Mutating a minibinder against Branchiibius nitroreductase

The target was a nitroreductase from Branchiibius: MAMVIEQNGFERFFNRLMSRLAKHGFGPMGMQQLIVRGRSSGQERTAAVNPLPLDGSLYLVAARGETQWVRNARASRTVVLRKRSRRSAYVIEQVKGDEAVAVLRTYLKKWGFEVKSFFDGVGPDASAADLAAAAEVHPVFRLSPCPTGRS

The starting minibinder was: DKELIRDLKIAIRRLKYMIKDVKETGFTPPAGFPGHPYPMSKDEAIEYMEATKEFFEDALEELQ

Computed backbone of the complex, before any changes:
């Protein structure tokens, strides 16, 4: 099969499709709801995140820094990702060092236009030292499947 | 919902062929791909397109 319909035609089709998905409750591409239990209240709290698969693992980047969901996630050590009706539970653990740098570089490459303003202009082409510093302000977490979770 | 499901299937099929083409030829557009305005390497383009295809597949599954 011809591999190409004209790129302008596919781009317009893609944009209309994304708009219709948004109207049906699908968020921006990659966005999911993170559900975490409040550390004092026990009540569920939600936040918008862009989960990142990398090298067979799943990660979250705290683009806004040490927010309430970050503090609650550390206390609870479990979180749920929700995408419309589907829920999946995970154990959450912060990663540091070279792993965090690699995750953050990939995250900025994939989601840069959505999150670049939170990173003070640090992009995917930044030095390892700049990314390591960014990872201290924007913690990186690994998600592991929870035995009680569902998908 | 019928039109949205149809369009998701079309998009998934096109991404499948685009991924195959990048894997076989190594060519990526200089301006990037729909939804991603940065130029990408071969491996980055494949990863982005596979993530996009997965997003559409997930949406299709929830709508059916």
């Amino acid at each position: 099969m011809a591999m190409v319909i004209e790129q302008n035609g596919f781009e317009r089709f893609f944009n209309r499709l994304m708009s219709r998905l948004a109207k049906h409750g699908f968020g921006p591409m990659g966005m999911q709801q993170l559900i975490v239990r409040g550390r004092s209240s026990g009540q569920e709290r939600t936040a918008a995140v862009n989960p990142l698969p990398l090298d067979g693992s799943l990660y979250l980047v705290a683009a806004r820094g040490e927010t309430q969901w970050v503090r609650n996630a550390r206390a609870s050590r479990t979180v749920v990702l929700r995408k419309r009706s589907r829920r999946s539970a995970y154990v959450i653990e912060q990663v540091k060092g070279d792993e965090a740098v690699a995750v953050l570089r990939t995250y900025l490459k994939k989601w840069g236009f959505e999150v670049k303003s939170f990173f003070d202009g640090v992009g995917p082409d930044a030095s390892a030292a700049d990314l390591a510093a960014a990872a201290e302000v924007h913690p990186v977490f690994r998600l592991s499947p929870c035995p009680t979770g569902r998908s | 919902d019928k039109e949205l499901i149809r369009d998701l299937k079309i998009a998934i099929r096109r991404l499948k062929y685009m991924i195959k083409d990048v894997k076989e030829t190594g060519f990526t557009p200089p301006a990037g791909f729909p939804g991603h305005p940065y130029p990408m390497s071969k491996d980055e383009a494949i990863e982005y397109m596979e993530a996009t295809k997965e997003f559409f597949e997930d949406a299709l599954e929830e709508l059916q």

Every structure and change in binding described here was predicted, not measured.

For the A51->R mutant, predicted affinity stayed level with that of the starting design, the first incumbent. A51, in the binder's second helix, had no steady target contact. Arginine reached target K110 and hydrogen bonded to its backbone, while binder E44 stopped packing against target K109. The exchange brought no net gain, so alanine stayed.

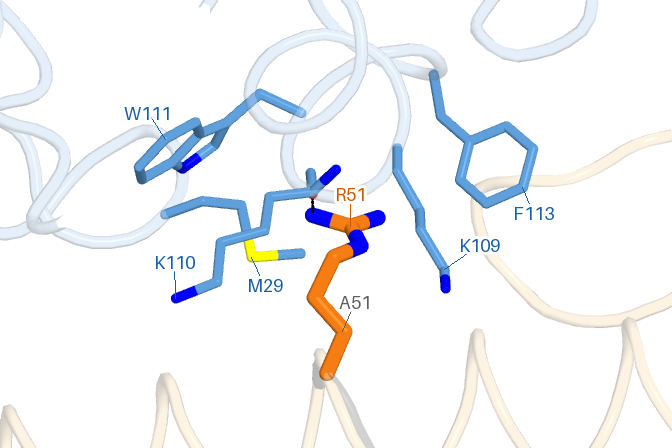
A51->R near target M29, K110, W111 and F113, with the old side chain gray, the new one orange and target residues blue. The close-ups each come from a single predicted structure, whose polar contacts are dashed; the text counts only contacts that most of the models share.

The F56->W change was computed to be neutral for binding. In helix 2, phenylalanine lay against target F14, L17, M18 and L21. Tryptophan kept all but L21, and binder I10 and T52 lost their packing on target F13 and F14, respectively. This hydrophobic patch apparently tolerated a larger ring without rewarding it.

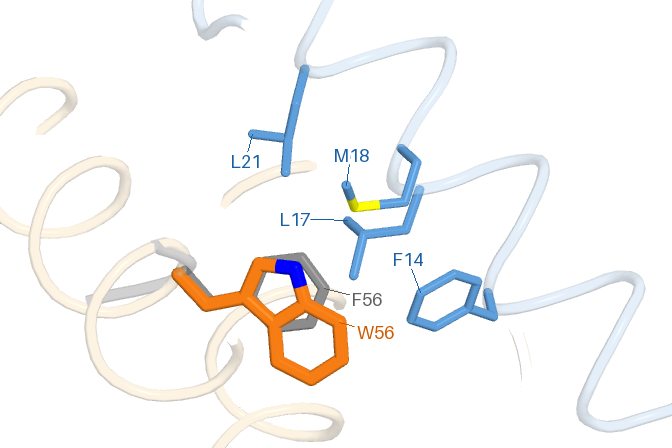
F56->W beside target F14, L17, M18 and L21.

The D58->E mutant was expected to bind just as the incumbent did. This helix 2 position lost its salt bridge to target K83, but binder E62 formed one with that lysine, while binder E44 and E54 paired with target K116 and K110. Those new charge pairs may have compensated.

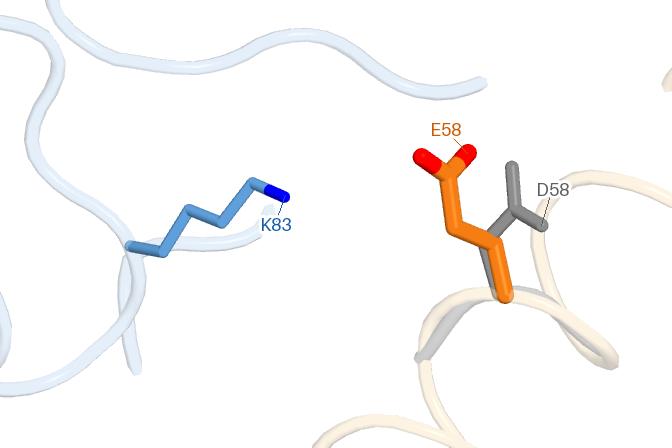
D58->E beside target K83.

With L4->E introduced, the predicted verdict for binding was impairment. Leucine, early in helix 1, had nestled against target R20, L21 and H24. The mutant could not be placed reliably on the target, so its contacts were unknown, but a carboxylate was probably a poor substitute for nonpolar packing, even beside an arginine.

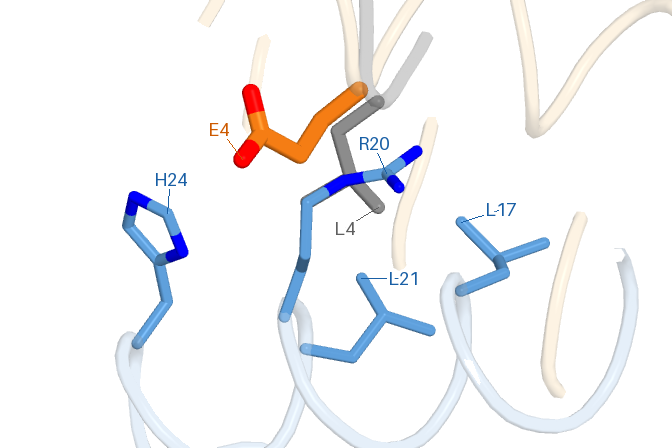
L4->E with target L17, R20, L21 and H24.

The modelled consequence of K16->E was preserved binding. Neither side chain at this helix 1 position held a target contact, which may explain why reversing the charge mattered little. Elsewhere, binder E44 lost its packing on target K109, and binder D58 its bridge to target K83, at no evident cost.

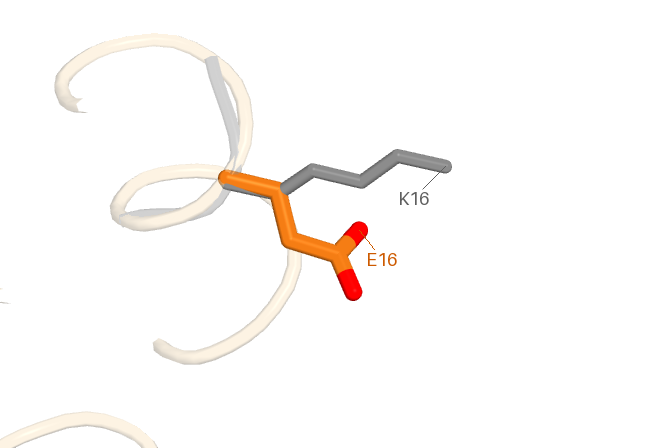
K16->E, with no target residue close enough to draw.

In silico, L63->Q lowered affinity for the target. Leucine at the end of helix 2 had rested on target F26, and the glutamine mutant had no trustworthy binding pose. A polar amide was plausibly a poorer partner for that aromatic ring.

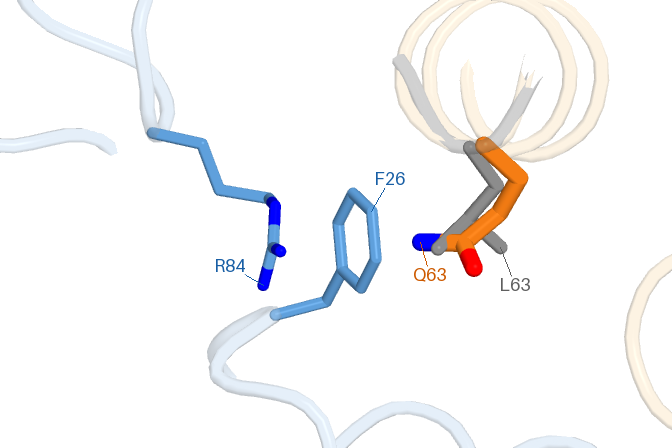
L63->Q laid onto the earlier design's pose, near target F26 and R84.

For the E44->L mutant, computed affinity matched the incumbent's. Glutamate in helix 2 had both packed against target K109 and formed a salt bridge with it. Leucine kept only the packing, and binder E54 gained contact with target K83. That particular salt bridge therefore looked dispensable.

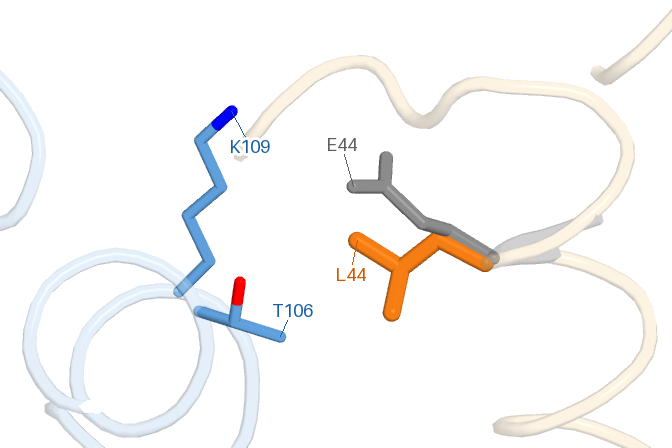
E44->L near target T106 and K109.

The L4->Y/D21->M change was predicted to hurt binding. Both sites lay in helix 1, where L4 had touched target R20, L21 and H24, and D21 had no regular partner. No reliable pose emerged. Losing L4 was the natural suspect, given the glutamate result, but neither mutation was tested alone.

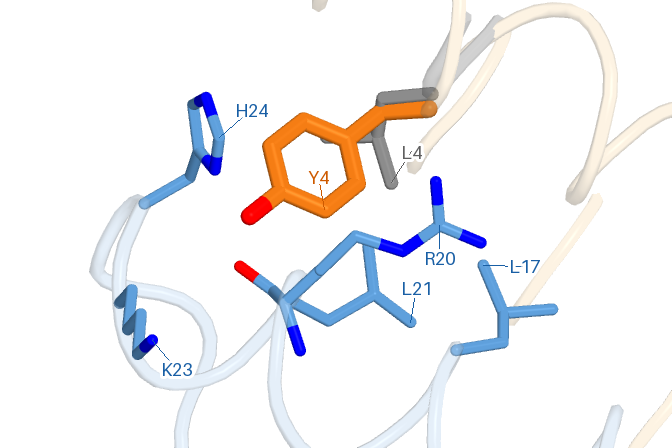
L4->Y laid onto the earlier design's pose, near target R20, L21 and H24.

The P34->L/E47->A mutant was expected to bind more avidly than the incumbent, and took its place. In the binder's loop, P34 had lain against target F10, E11 and F14. Leucine kept both phenylalanines and added a hydrogen bond from its backbone to E11; unlike proline, it has a backbone NH to donate. In helix 2, E47 had lacked a steady contact, whereas alanine met target K109. Binder L15 also reached target F10. Either mutation, or both, could have supplied the gain.

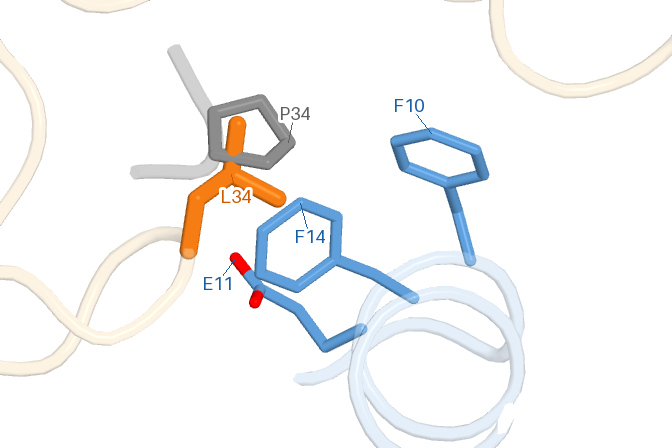
P34->L beside target F10, E11 and F14.

Introducing L8->M brought a computed verdict of impaired binding. Both side chains reached from helix 1 to target L17 and L21, so the differences lay elsewhere. Binder Y48 gained target F113, but binder L34 lost its hydrogen bond and binder F55 came away from target F26 and G27. The longer, more flexible methionine may have shifted how the binder sat.

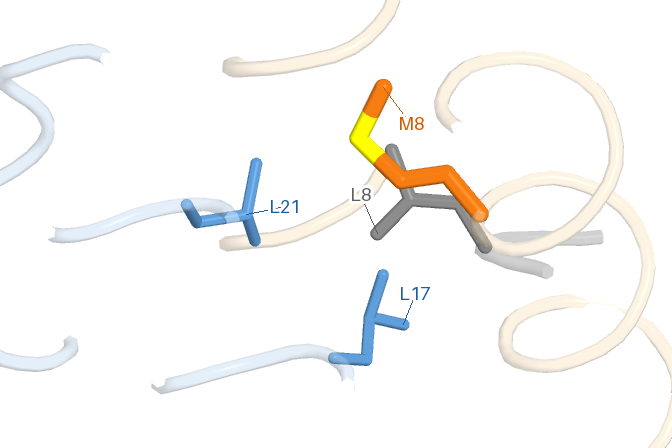
L8->M beside target L17 and L21.

The predicted consequence of A47->G was unchanged binding, and alanine was retained. Where alanine had packed against target K109, glycine only grazed K109 and K110. Binder F33 and Y48 picked up target Q7 and F113, while binder D7 lost its packing on target R20. The alanine methyl group did not appear essential.

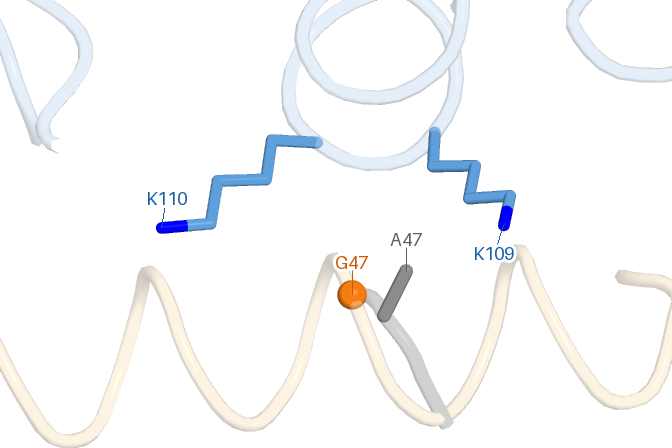
A47->G near target K109 and K110.

In silico, D58->L reduced affinity. The salt bridge to target K83 disappeared, and leucine found no lasting contact in return. Since glutamate had been tolerated even without that bridge, a negative charge in this neighborhood may have mattered more than the exact pairing.

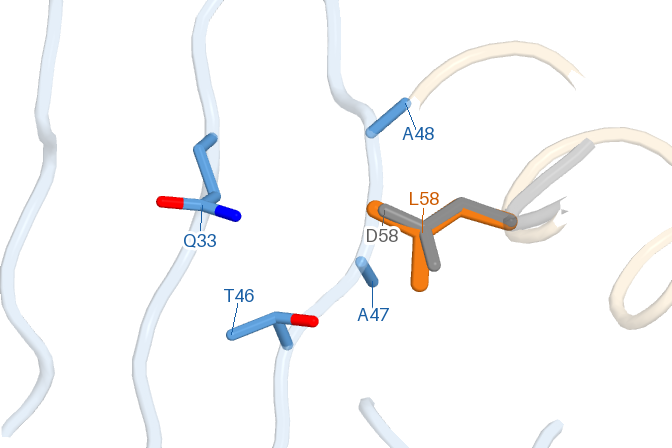
D58->L with target Q33, T46, A47 and A48.

For the T28->V mutant, predicted affinity rose, making it the new incumbent. Neither residue at this loop position steadily touched the target. Farther along the binder's loop, H36 hydrogen bonded to the backbone of target F113, M40 settled against that residue, and the P39 backbone bonded to target K116. Binder D7, P37 and T52 lost packing on target R20, F113 and M29, respectively. Swapping a hydroxyl for a methyl may have helped indirectly by repositioning the loop.

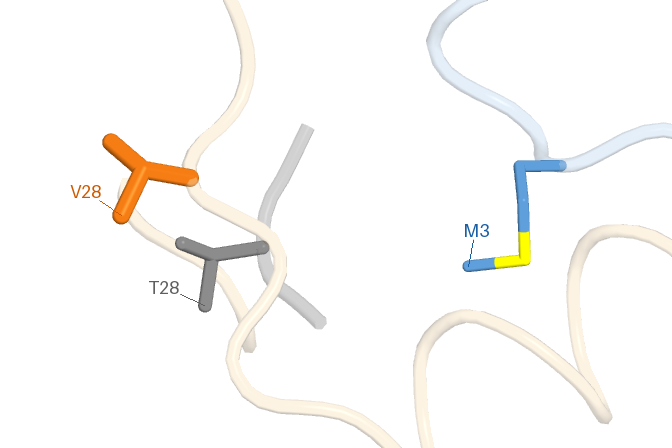
T28->V near target M3.

The A51->V change helped modelled binding and was carried forward. By now A51 sat against target M29, W111 and F113. Valine kept these and added target K110. Binder E44 and F55 gained target F113 and G30, although the P39 hydrogen bond dropped out. A little more nonpolar bulk probably filled this largely hydrophobic site better; the long, charged arginine had offered no gain in the starting design.

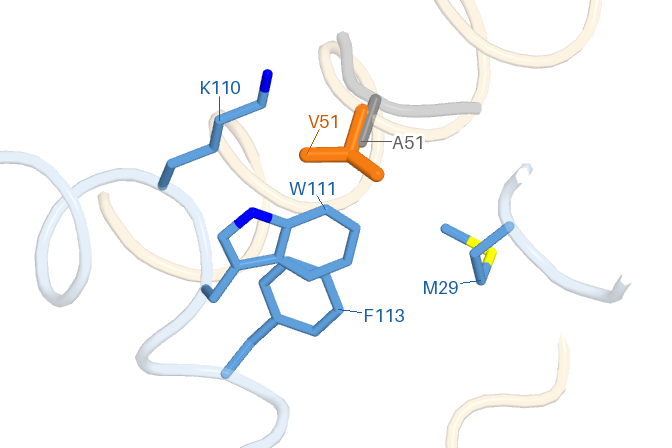
A51->V among target M29, K110, W111 and F113.

The D58->E mutant, made on this newer background, was predicted to bind as well as the incumbent. This time glutamate kept the salt bridge to target K83, and binder F55 lost touch with target G30. Either acid seemed to serve, and aspartate stayed.

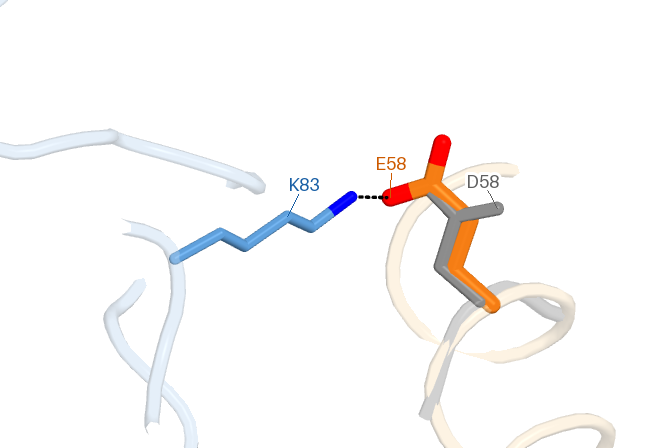
D58->E beside target K83.

With F27->L introduced, the computed verdict for binding was no change. The loop phenylalanine had merely brushed target Q7, and leucine made no steady contact, so there was presumably little to lose. Binder L15 slipped off target F10 without apparent penalty.

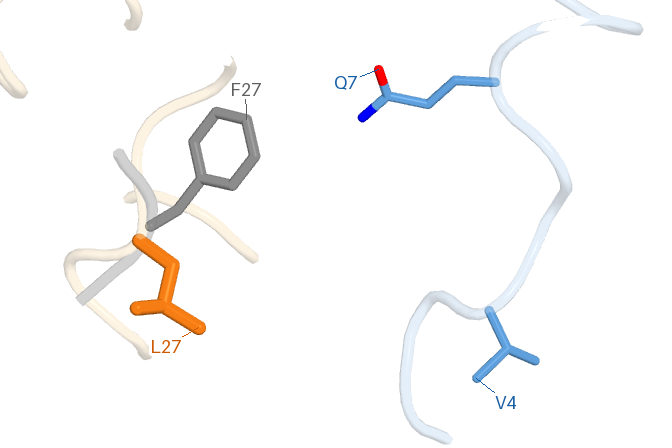
F27->L near target V4 and Q7.

The predicted consequence of T52->A was strengthened binding, and this mutant became the incumbent. Threonine and alanine both met target F14 from helix 2. Binder L15 now reached F14 too, while binder D21 and F55 lost target M3 and G30. A smaller, wholly nonpolar side chain may have let the binder close around that ring, and alanine's preference for helices could also have contributed.

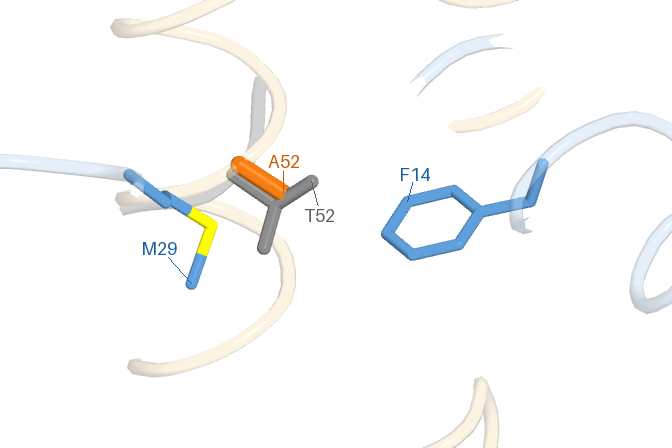
T52->A beside target F14 and M29.

In silico, L15->R lowered affinity sharply. Leucine in helix 1 had packed against target F10 and F14, whereas arginine only skimmed F14. Binder L34 also lost both rings and its hydrogen bond to target E11. New contacts from binder D7, F33 and A52 to target R20, F10 and M29 did not make up for this. A bulky charged group probably disrupted the whole hydrophobic cluster.

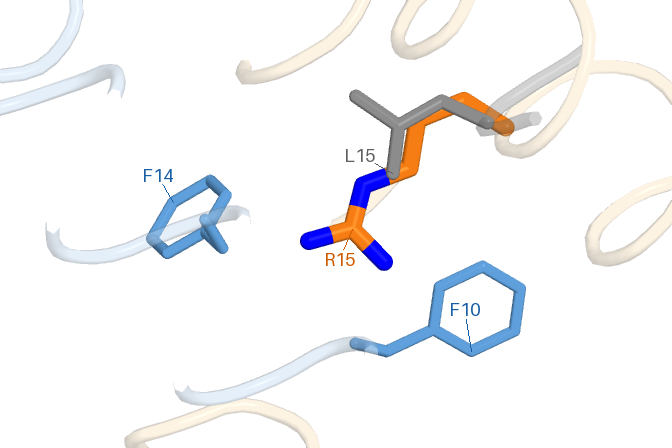
L15->R beside target F10 and F14.

The best design overall carried T28->V/P34->L/E47->A/A51->V/T52->A and was predicted to bind far better than the start, with a confidently modelled interface. Its sequence was: DKELIRDLKIAIRRLKYMIKDVKETGFVPPAGFLGHPYPMSKDEAIAYMEVAKEFFEDALEELQ

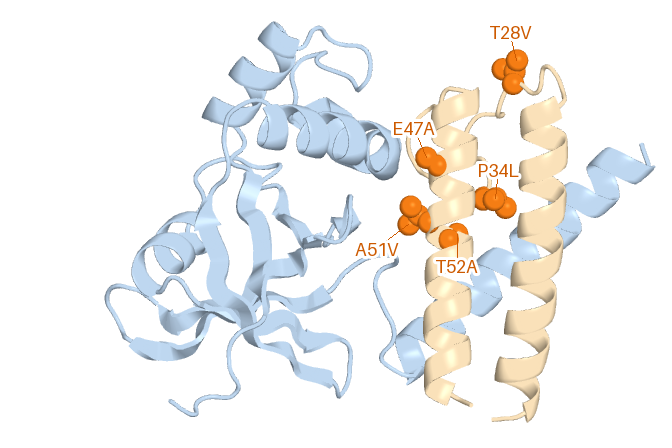
The final complex, with the target pale blue, the binder pale orange and side chains that differ from the start as orange spheres.

The predictions favored a nonpolar binder face over the target's stretch from F10 to F26. Binder L15, L34 and A52 gathered around target F10 and F14, binder L4, L8, F55 and F56 covered the region around target L21, and binder A59 and L63 met target F26. Leucine beat the alternatives tried at binder positions 4, 8, 15 and 63. Size seemed to matter in helix 2, with valine preferred at 51, facing target M29, W111 and F113, and alanine at 52. Valine was also favored at loop position 28, despite making no steady contact, while L34 and A47 were supported only as a pair.

Among charged positions, the predictions favored either acid at binder 58, near target K83. Binder D7, E44, E54 and E62 ended up paired with target R20, K116, K110 and R84, though none of those bridges was shown to be necessary. The changes to avoid were removing the acid at 58, methionine at 8, and polar or charged replacements for the interface leucines, above all arginine at 15.